# Substitutions in a minibinder against NusB

The target is the transcription antitermination protein NusB from Alphaproteobacteria.

Target sequence: MEDMPEKQAPKSTEKKKGGARSVSRLGAVQALYQLELTGGNPEAVINEFLDHYLGQDVEGVVYGRPDKSFFKDLMLGVSTNRIALDAEISRVLSNDWPLDRLAAVIRAILRAGAYELRHRPDVPTKAIINEYVDVAHAFYSDAEPGFVNGVLDRLGRELRG

Starting binder sequence: GLSKEEREEKVKELKEEFKELFEKLKKKIKDPKELRRHIILGKLKETILTIVANQGKNFDLVVREAEEEIEFLRSVLR

Here is the predicted structure of the unmutated complex.
């Protein structure tokens, strides 16, 4: 009887279970999207997000507290490895849907997920996939989260065996 | 393409739509995590719109993606 009502309190669950890394993933996807569309350098975009969004009050709601080093790792890691990550993603995409034909937000999600799959062996494959599908749900309600799931699942098998 | 003044006017229109949607979301969405996610993502899109309106680069793409997010938020509110 553990707390059926509120524990459910999805609230208590949310407070403690890697929430800081989930905030960092969402922030990194947004920052990578901004970086691709506006230009500039990753360091400047990292600082902007840490100073003005992550962990901050935005429109009366509080952006969750990030894991700052994880956020920086995602931003710099994707930016440094972009060409190799894009090649790996492209290998699992169909010829009908090349990477540059996807929405830029989807590209950012796939790049961050591919980065973790390749460069963060400390993070379990299922956790990576579930987290980036959750990010996709913040932007899309239709087929896109399922598409992200399928691509990252194939990448996980390719990269992690 | 659009002049800088026309891009800025379009951004004002889109920001007004986001503003109306944020107020409706605050009334309808009871889960604080879900509400926070929608508000913050919308505000980030507004920031990107402002930057690309000034630069002129990628403006049409960012507008299209902002309009898609507005439609998604409308679907959440239905």

All structures and binding effects described here are predicted by computation, and none has been measured.

## Phe72 to Trp

Q: The starting design is the first baseline. Its Phe72, in helix 3, only grazes target Ser141. Does Phe72 to Trp favour binding or disfavour it?

A: Neither, the prediction suggests, so the baseline stays. Tryptophan finds no lasting partner on the target, and its larger ring apparently goes unused.

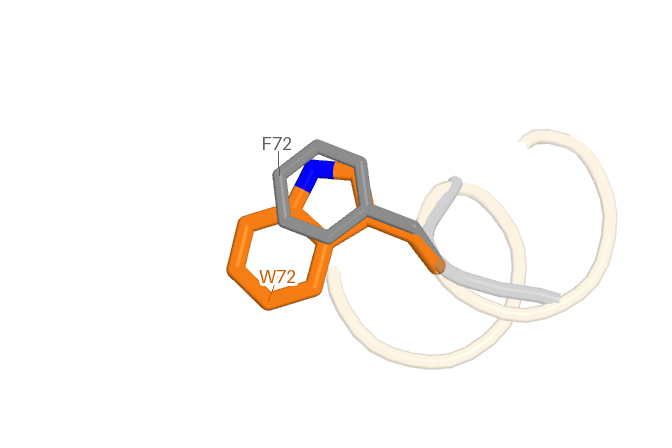
Phe72 to Trp, with the old binder overlaid on the new pose, the old side chain gray and the new one orange; target residues, blue in close-ups, are too distant to appear here. In every panel, a dashed line is a polar contact in that particular model; the text follows the consensus of the predictions, so the two can differ.

## Leu61 to Phe

Q: Binder Leu61, in helix 3, lightly touches target Leu37. What does Leu61 to Phe do to target engagement?

A: Engagement is predicted to be unchanged, and leucine stays. The phenylalanine ring does pack against Leu37, a reasonable hydrophobic pairing that brings no evident benefit.

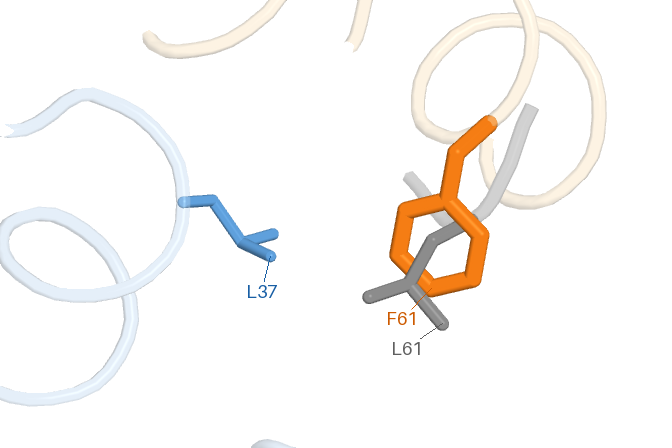
Binder Leu61 to Phe, beside target Leu37.

## Phe72 to His

Q: Binder Phe72 has only its glancing contact with target Ser141. Is Phe72 to His harmful or helpful?

A: Neither, as modelled, and the variant is set aside. The smaller, more polar ring makes no stable target contact, suggesting that the original one contributes little.

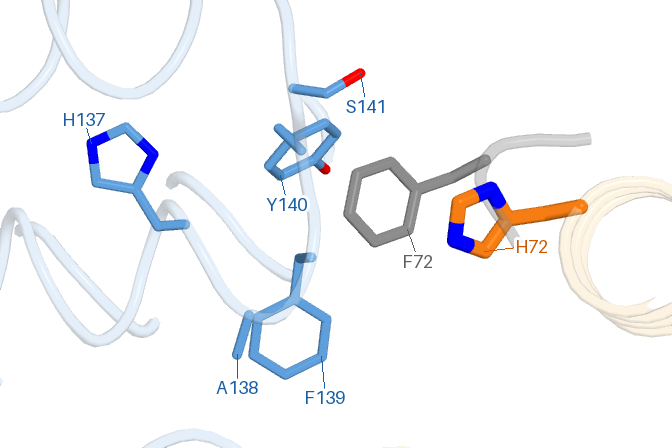
Binder Phe72 to His, with the target stretch from His137 to Ser141.

## Ile40 to Trp

Q: Binder Ile40, in helix 2, rests against target Tyr63. Does Ile40 to Trp give better affinity than the baseline has?

A: No, predicted affinity is about equal, so isoleucine stays. Tryptophan keeps the Tyr63 contact and reaches target Tyr53, Leu54 and Val58. The cost of accommodating its bulk may offset the wider packing.

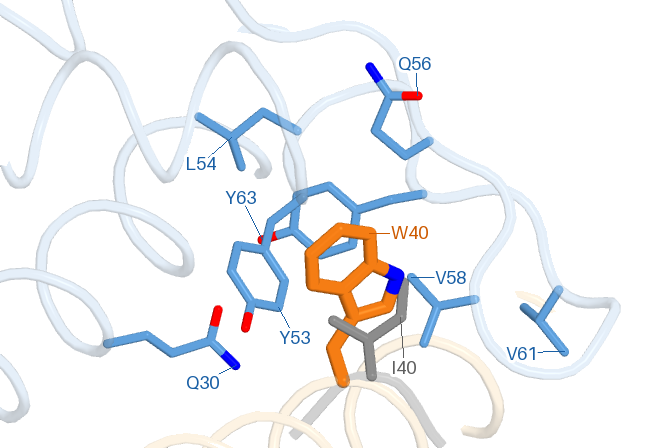
Binder Ile40 to Trp, among target residues including Tyr53, Leu54, Val58 and Tyr63.

## Gln55 to Ser

Q: Binder Gln55, in helix 2, lies against target Thr38 and hydrogen-bonds to its backbone. True or false: Gln55 to Ser strengthens binding.

A: False; computed binding is essentially unchanged, and the baseline stands. Serine loses hold of Thr38, while binder Leu35 meets target Val61. The glutamine's hydrogen bond may be worth little because water can replace it.

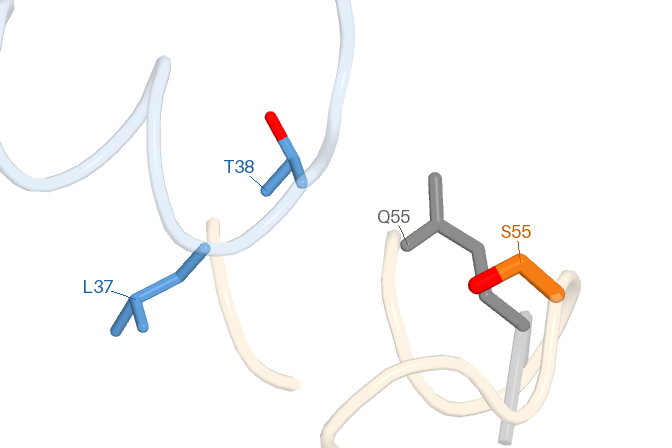
Binder Gln55 to Ser, with target Leu37 and Thr38.

## Lys33 to Leu

Q: Binder Lys33, in helix 2, has no consistent target contact. Does Lys33 to Leu favour binding or disfavour it?

A: Neither, it seems from the model, and lysine stays. Binder Leu35 picks up target Val61, but the new leucine itself finds nothing to settle against.

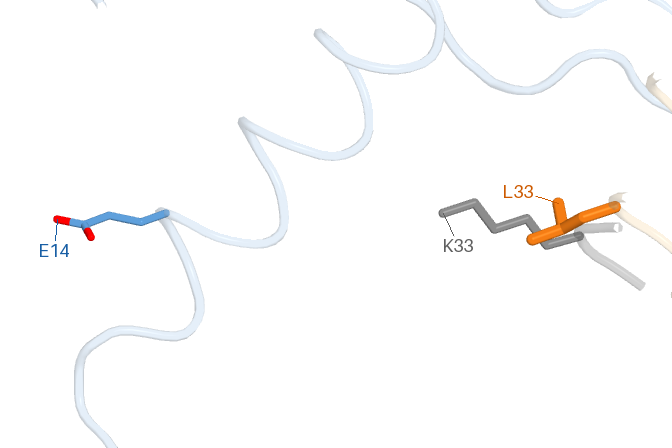
Binder Lys33 to Leu, with target Glu14.

## Lys26 to Glu

Q: Binder Lys26, in helix 1, hydrogen-bonds to the backbone of target Glu59. Predict the consequence of Lys26 to Glu for target engagement.

A: Weaker engagement is expected, and the variant is dropped. It cannot be placed reliably on the target, so its contacts are unknown. Glutamate cannot donate lysine's hydrogen bond, and its negative charge plausibly repels Glu59.

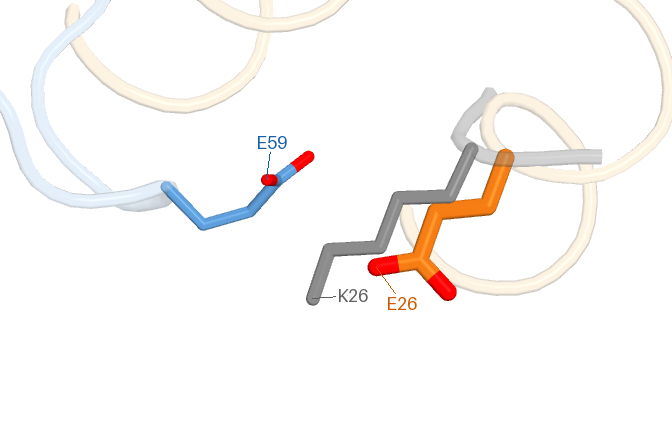
Binder Lys26 to Glu, with target Glu59.

## Lys45 to Gln

Q: Binder Lys45, in helix 2, hydrogen-bonds to target Tyr33. Is Lys45 to Gln harmful or helpful?

A: Neither, by prediction, so the baseline holds. Glutamine also hydrogen-bonds to Tyr33, which suggests that a positive charge is unnecessary here.

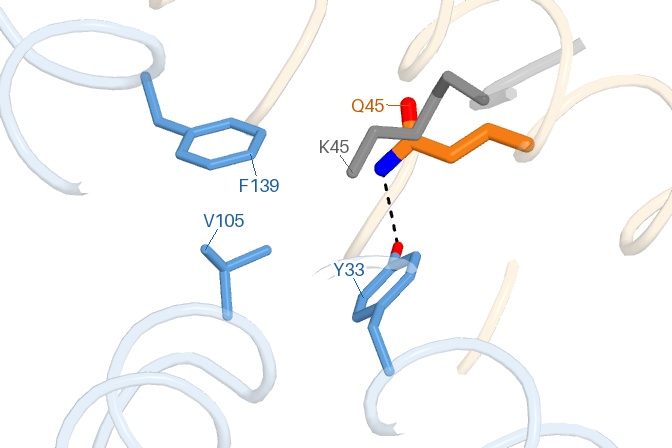
Binder Lys45 to Gln, with target Tyr33, Val105 and Phe139.

## Phe72 to Tyr

Q: Binder Phe72 skims target Ser141. Does Phe72 to Tyr improve on the baseline's affinity?

A: No, modelled affinity is about the same, and phenylalanine stays. Tyrosine likewise only brushes Ser141, its hydroxyl seemingly adding nothing. Elsewhere, binder Arg37 gains packing against target Phe139.

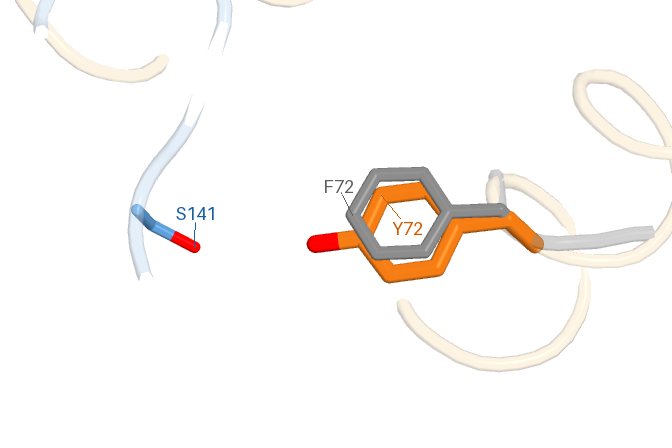
Binder Phe72 to Tyr near target Ser141, with the old binder overlaid on the new pose.

## Lys33 to Tyr

Q: Binder Lys33 lacks a regular partner on the target. True or false: Lys33 to Tyr strengthens binding.

A: False; predicted binding hardly moves, and the substitution is not kept. The new ring just reaches target Glu14, probably too lightly to matter.

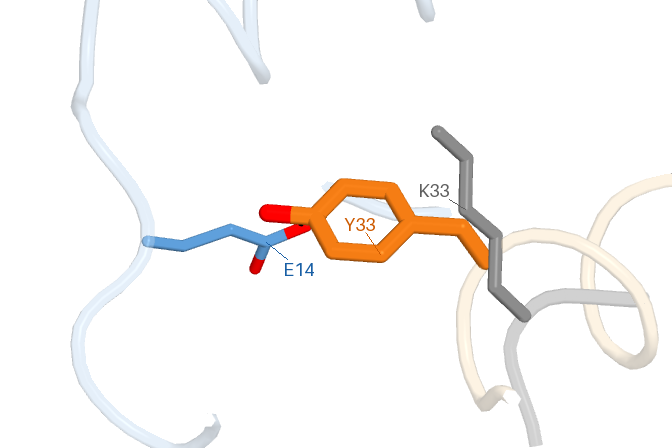
Binder Lys33 to Tyr, with target Glu14.

## Lys43 to Asp

Q: Binder Lys43, in helix 2, lies along the target loop residues Val58 and Glu59 and forms a salt bridge with the latter. Does Lys43 to Asp favour binding or disfavour it?

A: It strongly disfavours binding in the prediction, so lysine stays. No dependable bound arrangement emerges. Aspartate probably both removes the long chain that covers Val58 and puts a negative charge beside Glu59, echoing the reversal at binder position 26.

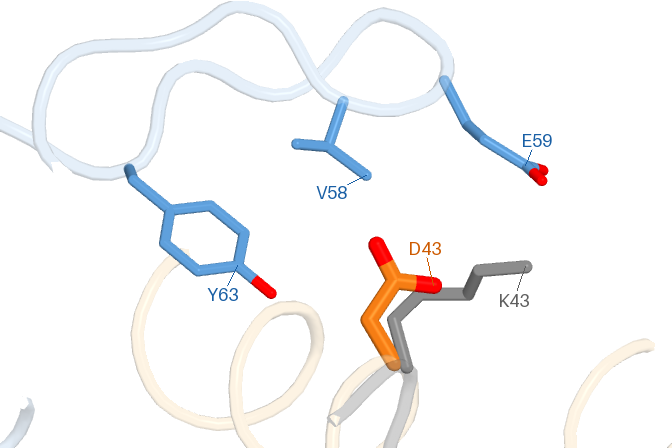
Binder Lys43 to Asp, with target Val58, Glu59 and Tyr63.

## Phe72 to Lys

Q: Binder Phe72 sits just within reach of target Ser141. Predict the effect of Phe72 to Lys on engagement.

A: No real change is computed, and the baseline remains. Lysine makes no persistent target contact. With aromatic, polar and charged replacements all tolerated, this position appears to lie outside the working interface.

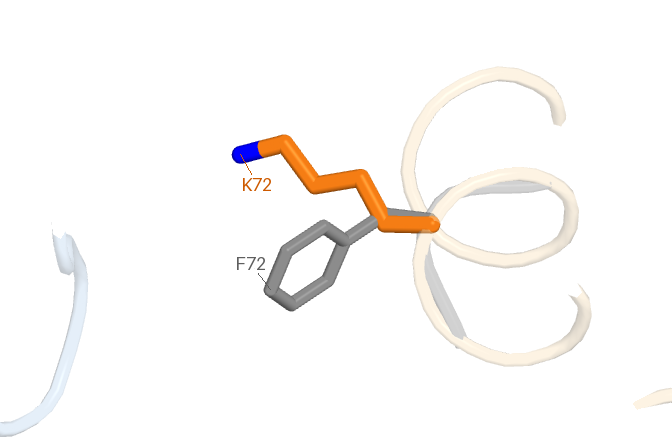
Binder Phe72 to Lys, with the old binder overlaid on the new pose and no target residue near enough to draw.

## Ile48 to Thr

Q: Binder Ile48, in helix 2, packs against Tyr33 and Gln34 on a target helix. Is Ile48 to Thr harmful or helpful?

A: Helpful, according to the prediction, and this variant becomes the baseline. Threonine hydrogen-bonds to Gln34, whose amide may prefer a small polar neighbour to a purely hydrocarbon one.

Other contacts change too. Binder Arg37 gains packing with target Phe139 and Tyr140, and binder Ile40 with Phe139. Hydrogen bonds from binder Lys45 to target Tyr33 and from binder Thr47 to target Tyr53 disappear. The benefit may therefore extend beyond the new bond.

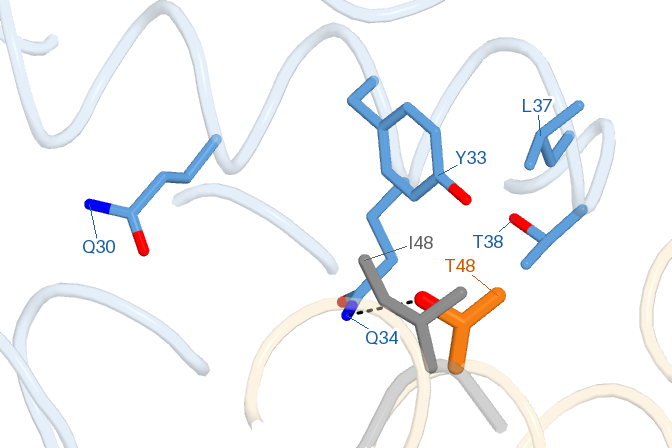
Binder Ile48 to Thr, with target Gln30, Tyr33, Gln34, Leu37 and Thr38.

## Thr47 to Val

Q: In the new baseline, binder Thr47 in helix 2 hydrogen-bonds to target Gln34 and leans on target Tyr53. Does Thr47 to Val give better affinity?

A: No, predicted affinity is far poorer, and threonine stays. Valine keeps the Tyr53 packing but cannot make the hydrogen bond. Despite some new packing elsewhere, binder Arg37, Ile40 and Lys43 lose their packing with target Tyr140, Val61 and Glu59, respectively. Since valine nearly matches threonine in shape, the missing hydroxyl is the likely cause.

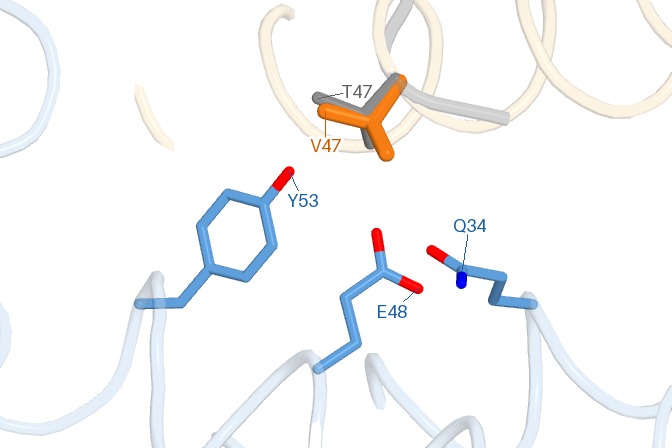
Binder Thr47 to Val, with target Gln34, Glu48 and Tyr53.

## Thr47 to Ile

Q: Binder Thr47 contacts both Gln34 and Tyr53 of the target. True or false: Thr47 to Ile strengthens binding.

A: False; modelled binding gets weaker, and the variant is discarded. Isoleucine rests on Tyr53 without bonding to Gln34. Other losses include the hydrogen bond from binder Arg36 to the backbone of target Val62. Extra hydrophobic surface apparently cannot make up for the hydroxyl.

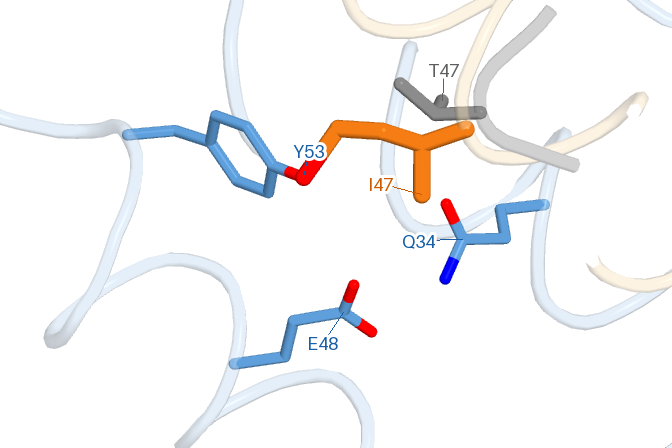
Binder Thr47 to Ile, with target Gln34, Glu48 and Tyr53.

## Thr47 to Ala

Q: Binder Thr47 offers a hydrogen bond to target Gln34 and packing to target Tyr53. Does Thr47 to Ala favour binding or disfavour it?

A: It is predicted to disfavour binding, so threonine remains. Alanine only grazes both residues, and the binder shifts: its Leu41 gains target Gln30 and Ala138, while its Arg37 loses target Phe139 and Tyr140. Smaller, similar and larger nonpolar residues all fall short, pointing to polarity more than size in this baseline.

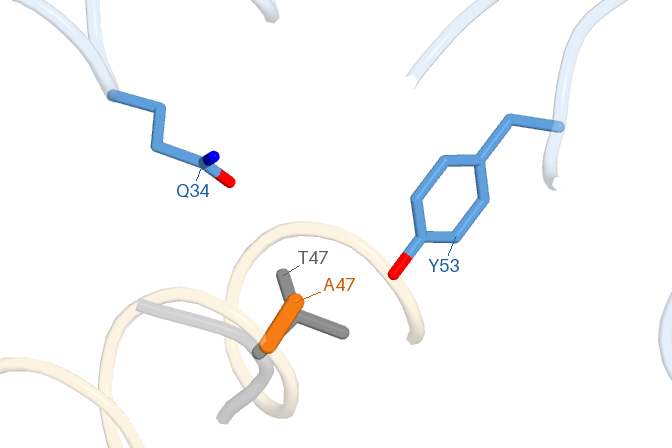
Binder Thr47 to Ala, with target Gln34 and Tyr53.

## Arg37 to Gln

Q: Binder Arg37, in helix 2, stretches across target Ala138, Phe139, Tyr140 and Ser141. Predict the consequence of Arg37 to Gln for engagement.

A: Much weaker engagement is expected, and arginine is retained. Glutamine holds only Ala138, and binder Thr47 loses its hydrogen bond to target Gln34. Arginine's length and flat guanidinium group probably let it cover this helix end and the adjoining loop in a way that glutamine cannot.

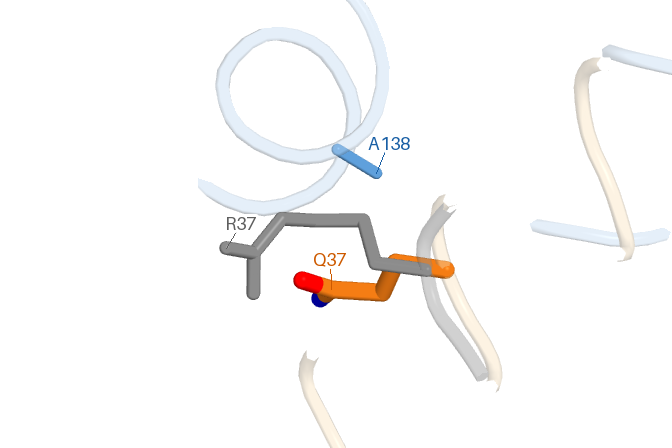
Binder Arg37 to Gln beside target Ala138, with the old binder overlaid on the new pose.

## Ile51 to Ser

Q: Binder Ile51, in helix 2, sits against target Gln34 and Thr38. Is Ile51 to Ser harmful or helpful?

A: Very helpful, as computed, and the variant, which also carries Thr48, becomes the baseline. Serine still touches Gln34 but gives up Thr38. New packing joins binder Leu44 to target Phe139, binder Thr48 to target Tyr33, and binder Leu61 to target Leu37. Removing bulk beside polar target residues may let the neighbouring surfaces fit better.

Binder Lys43 loses its salt bridge and packing with target Glu59, and binder Thr47 its hydrogen bond to Gln34. Contacts that seem important in one baseline can thus be dispensable in another.

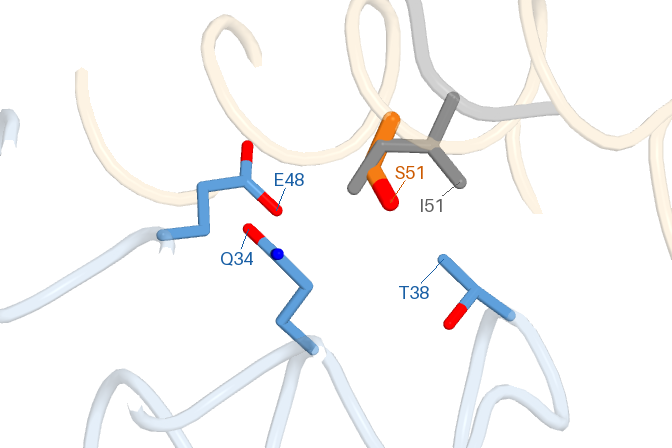
Binder Ile51 to Ser, with target Gln34, Thr38 and Glu48.

## Ile40 to Met

Q: Binder Ile40 now nestles among target Val61, Tyr63 and Phe139. Does Ile40 to Met give better affinity than the baseline has?

A: No, predicted affinity is poorer, and isoleucine stays. Methionine keeps Tyr63 and Phe139 but trades Val61 for target Val58. Among other changes along this loop, binder Arg36 loses its hydrogen bond to target Val62, and binder Phe22 its packing with target Glu59. Tryptophan is tolerated in the starting design, so a disturbed fit against the loop is a likelier cause than size alone.

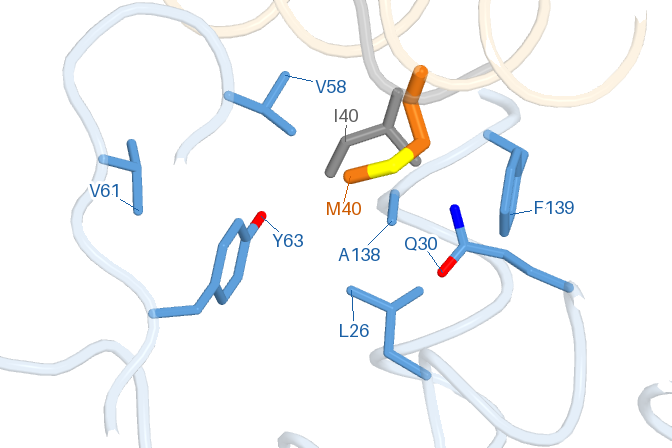
Binder Ile40 to Met, among target residues including Val58, Val61, Tyr63 and Phe139.

## What NusB wants from a binder

The best design combines Ile48 to Thr with Ile51 to Ser and is predicted to bind far better than the starting one.

Final sequence: GLSKEEREEKVKELKEEFKELFEKLKKKIKDPKELRRHIILGKLKETTLTSVANQGKNFDLVVREAEEEIEFLRSVLR

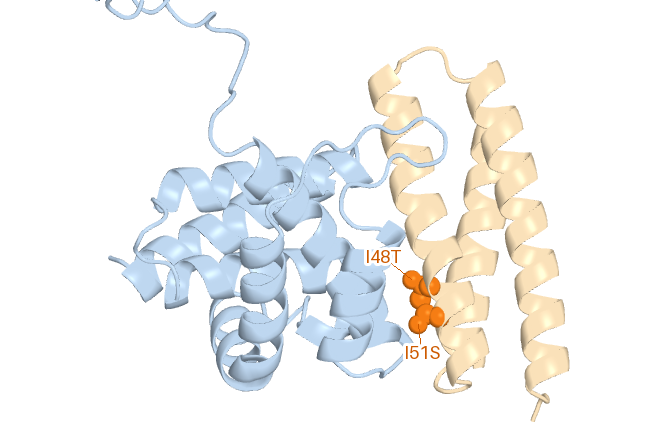
The final complex, with the target pale blue, the binder pale orange and the side chains that differ from the start shown as orange spheres.

The predictions favour an interface carried by binder helix 2. Its hydrophobic Ile39, Ile40, Leu41 and Leu44 cover a surface that includes target Val61, Tyr63 and Phe139, while its long Arg37 spans target Ala138 to Ser141. Opposite target Gln34, small hydroxyl-bearing side chains are favoured: threonine at binder positions 47 and 48, and serine at 51.

Near target Glu59, the models favour keeping binder Lys26 and Lys43, although in the final complex the salt bridges come from binder Lys19 and Lys26. Binder Asn58, Leu61 and Val62 also meet target Leu37, and binder Glu65 hydrogen-bonds to target Tyr33, but no variant establishes that these contacts are needed.

The substitutions tried at binder positions 33, 45, 55, 61 and 72 make little predicted difference. The predictions argue against acidic residues at binder positions 26 and 43, shortening Arg37 to glutamine, methionine at 40, nonpolar residues at 47, and bulky isoleucines at 48 and 51.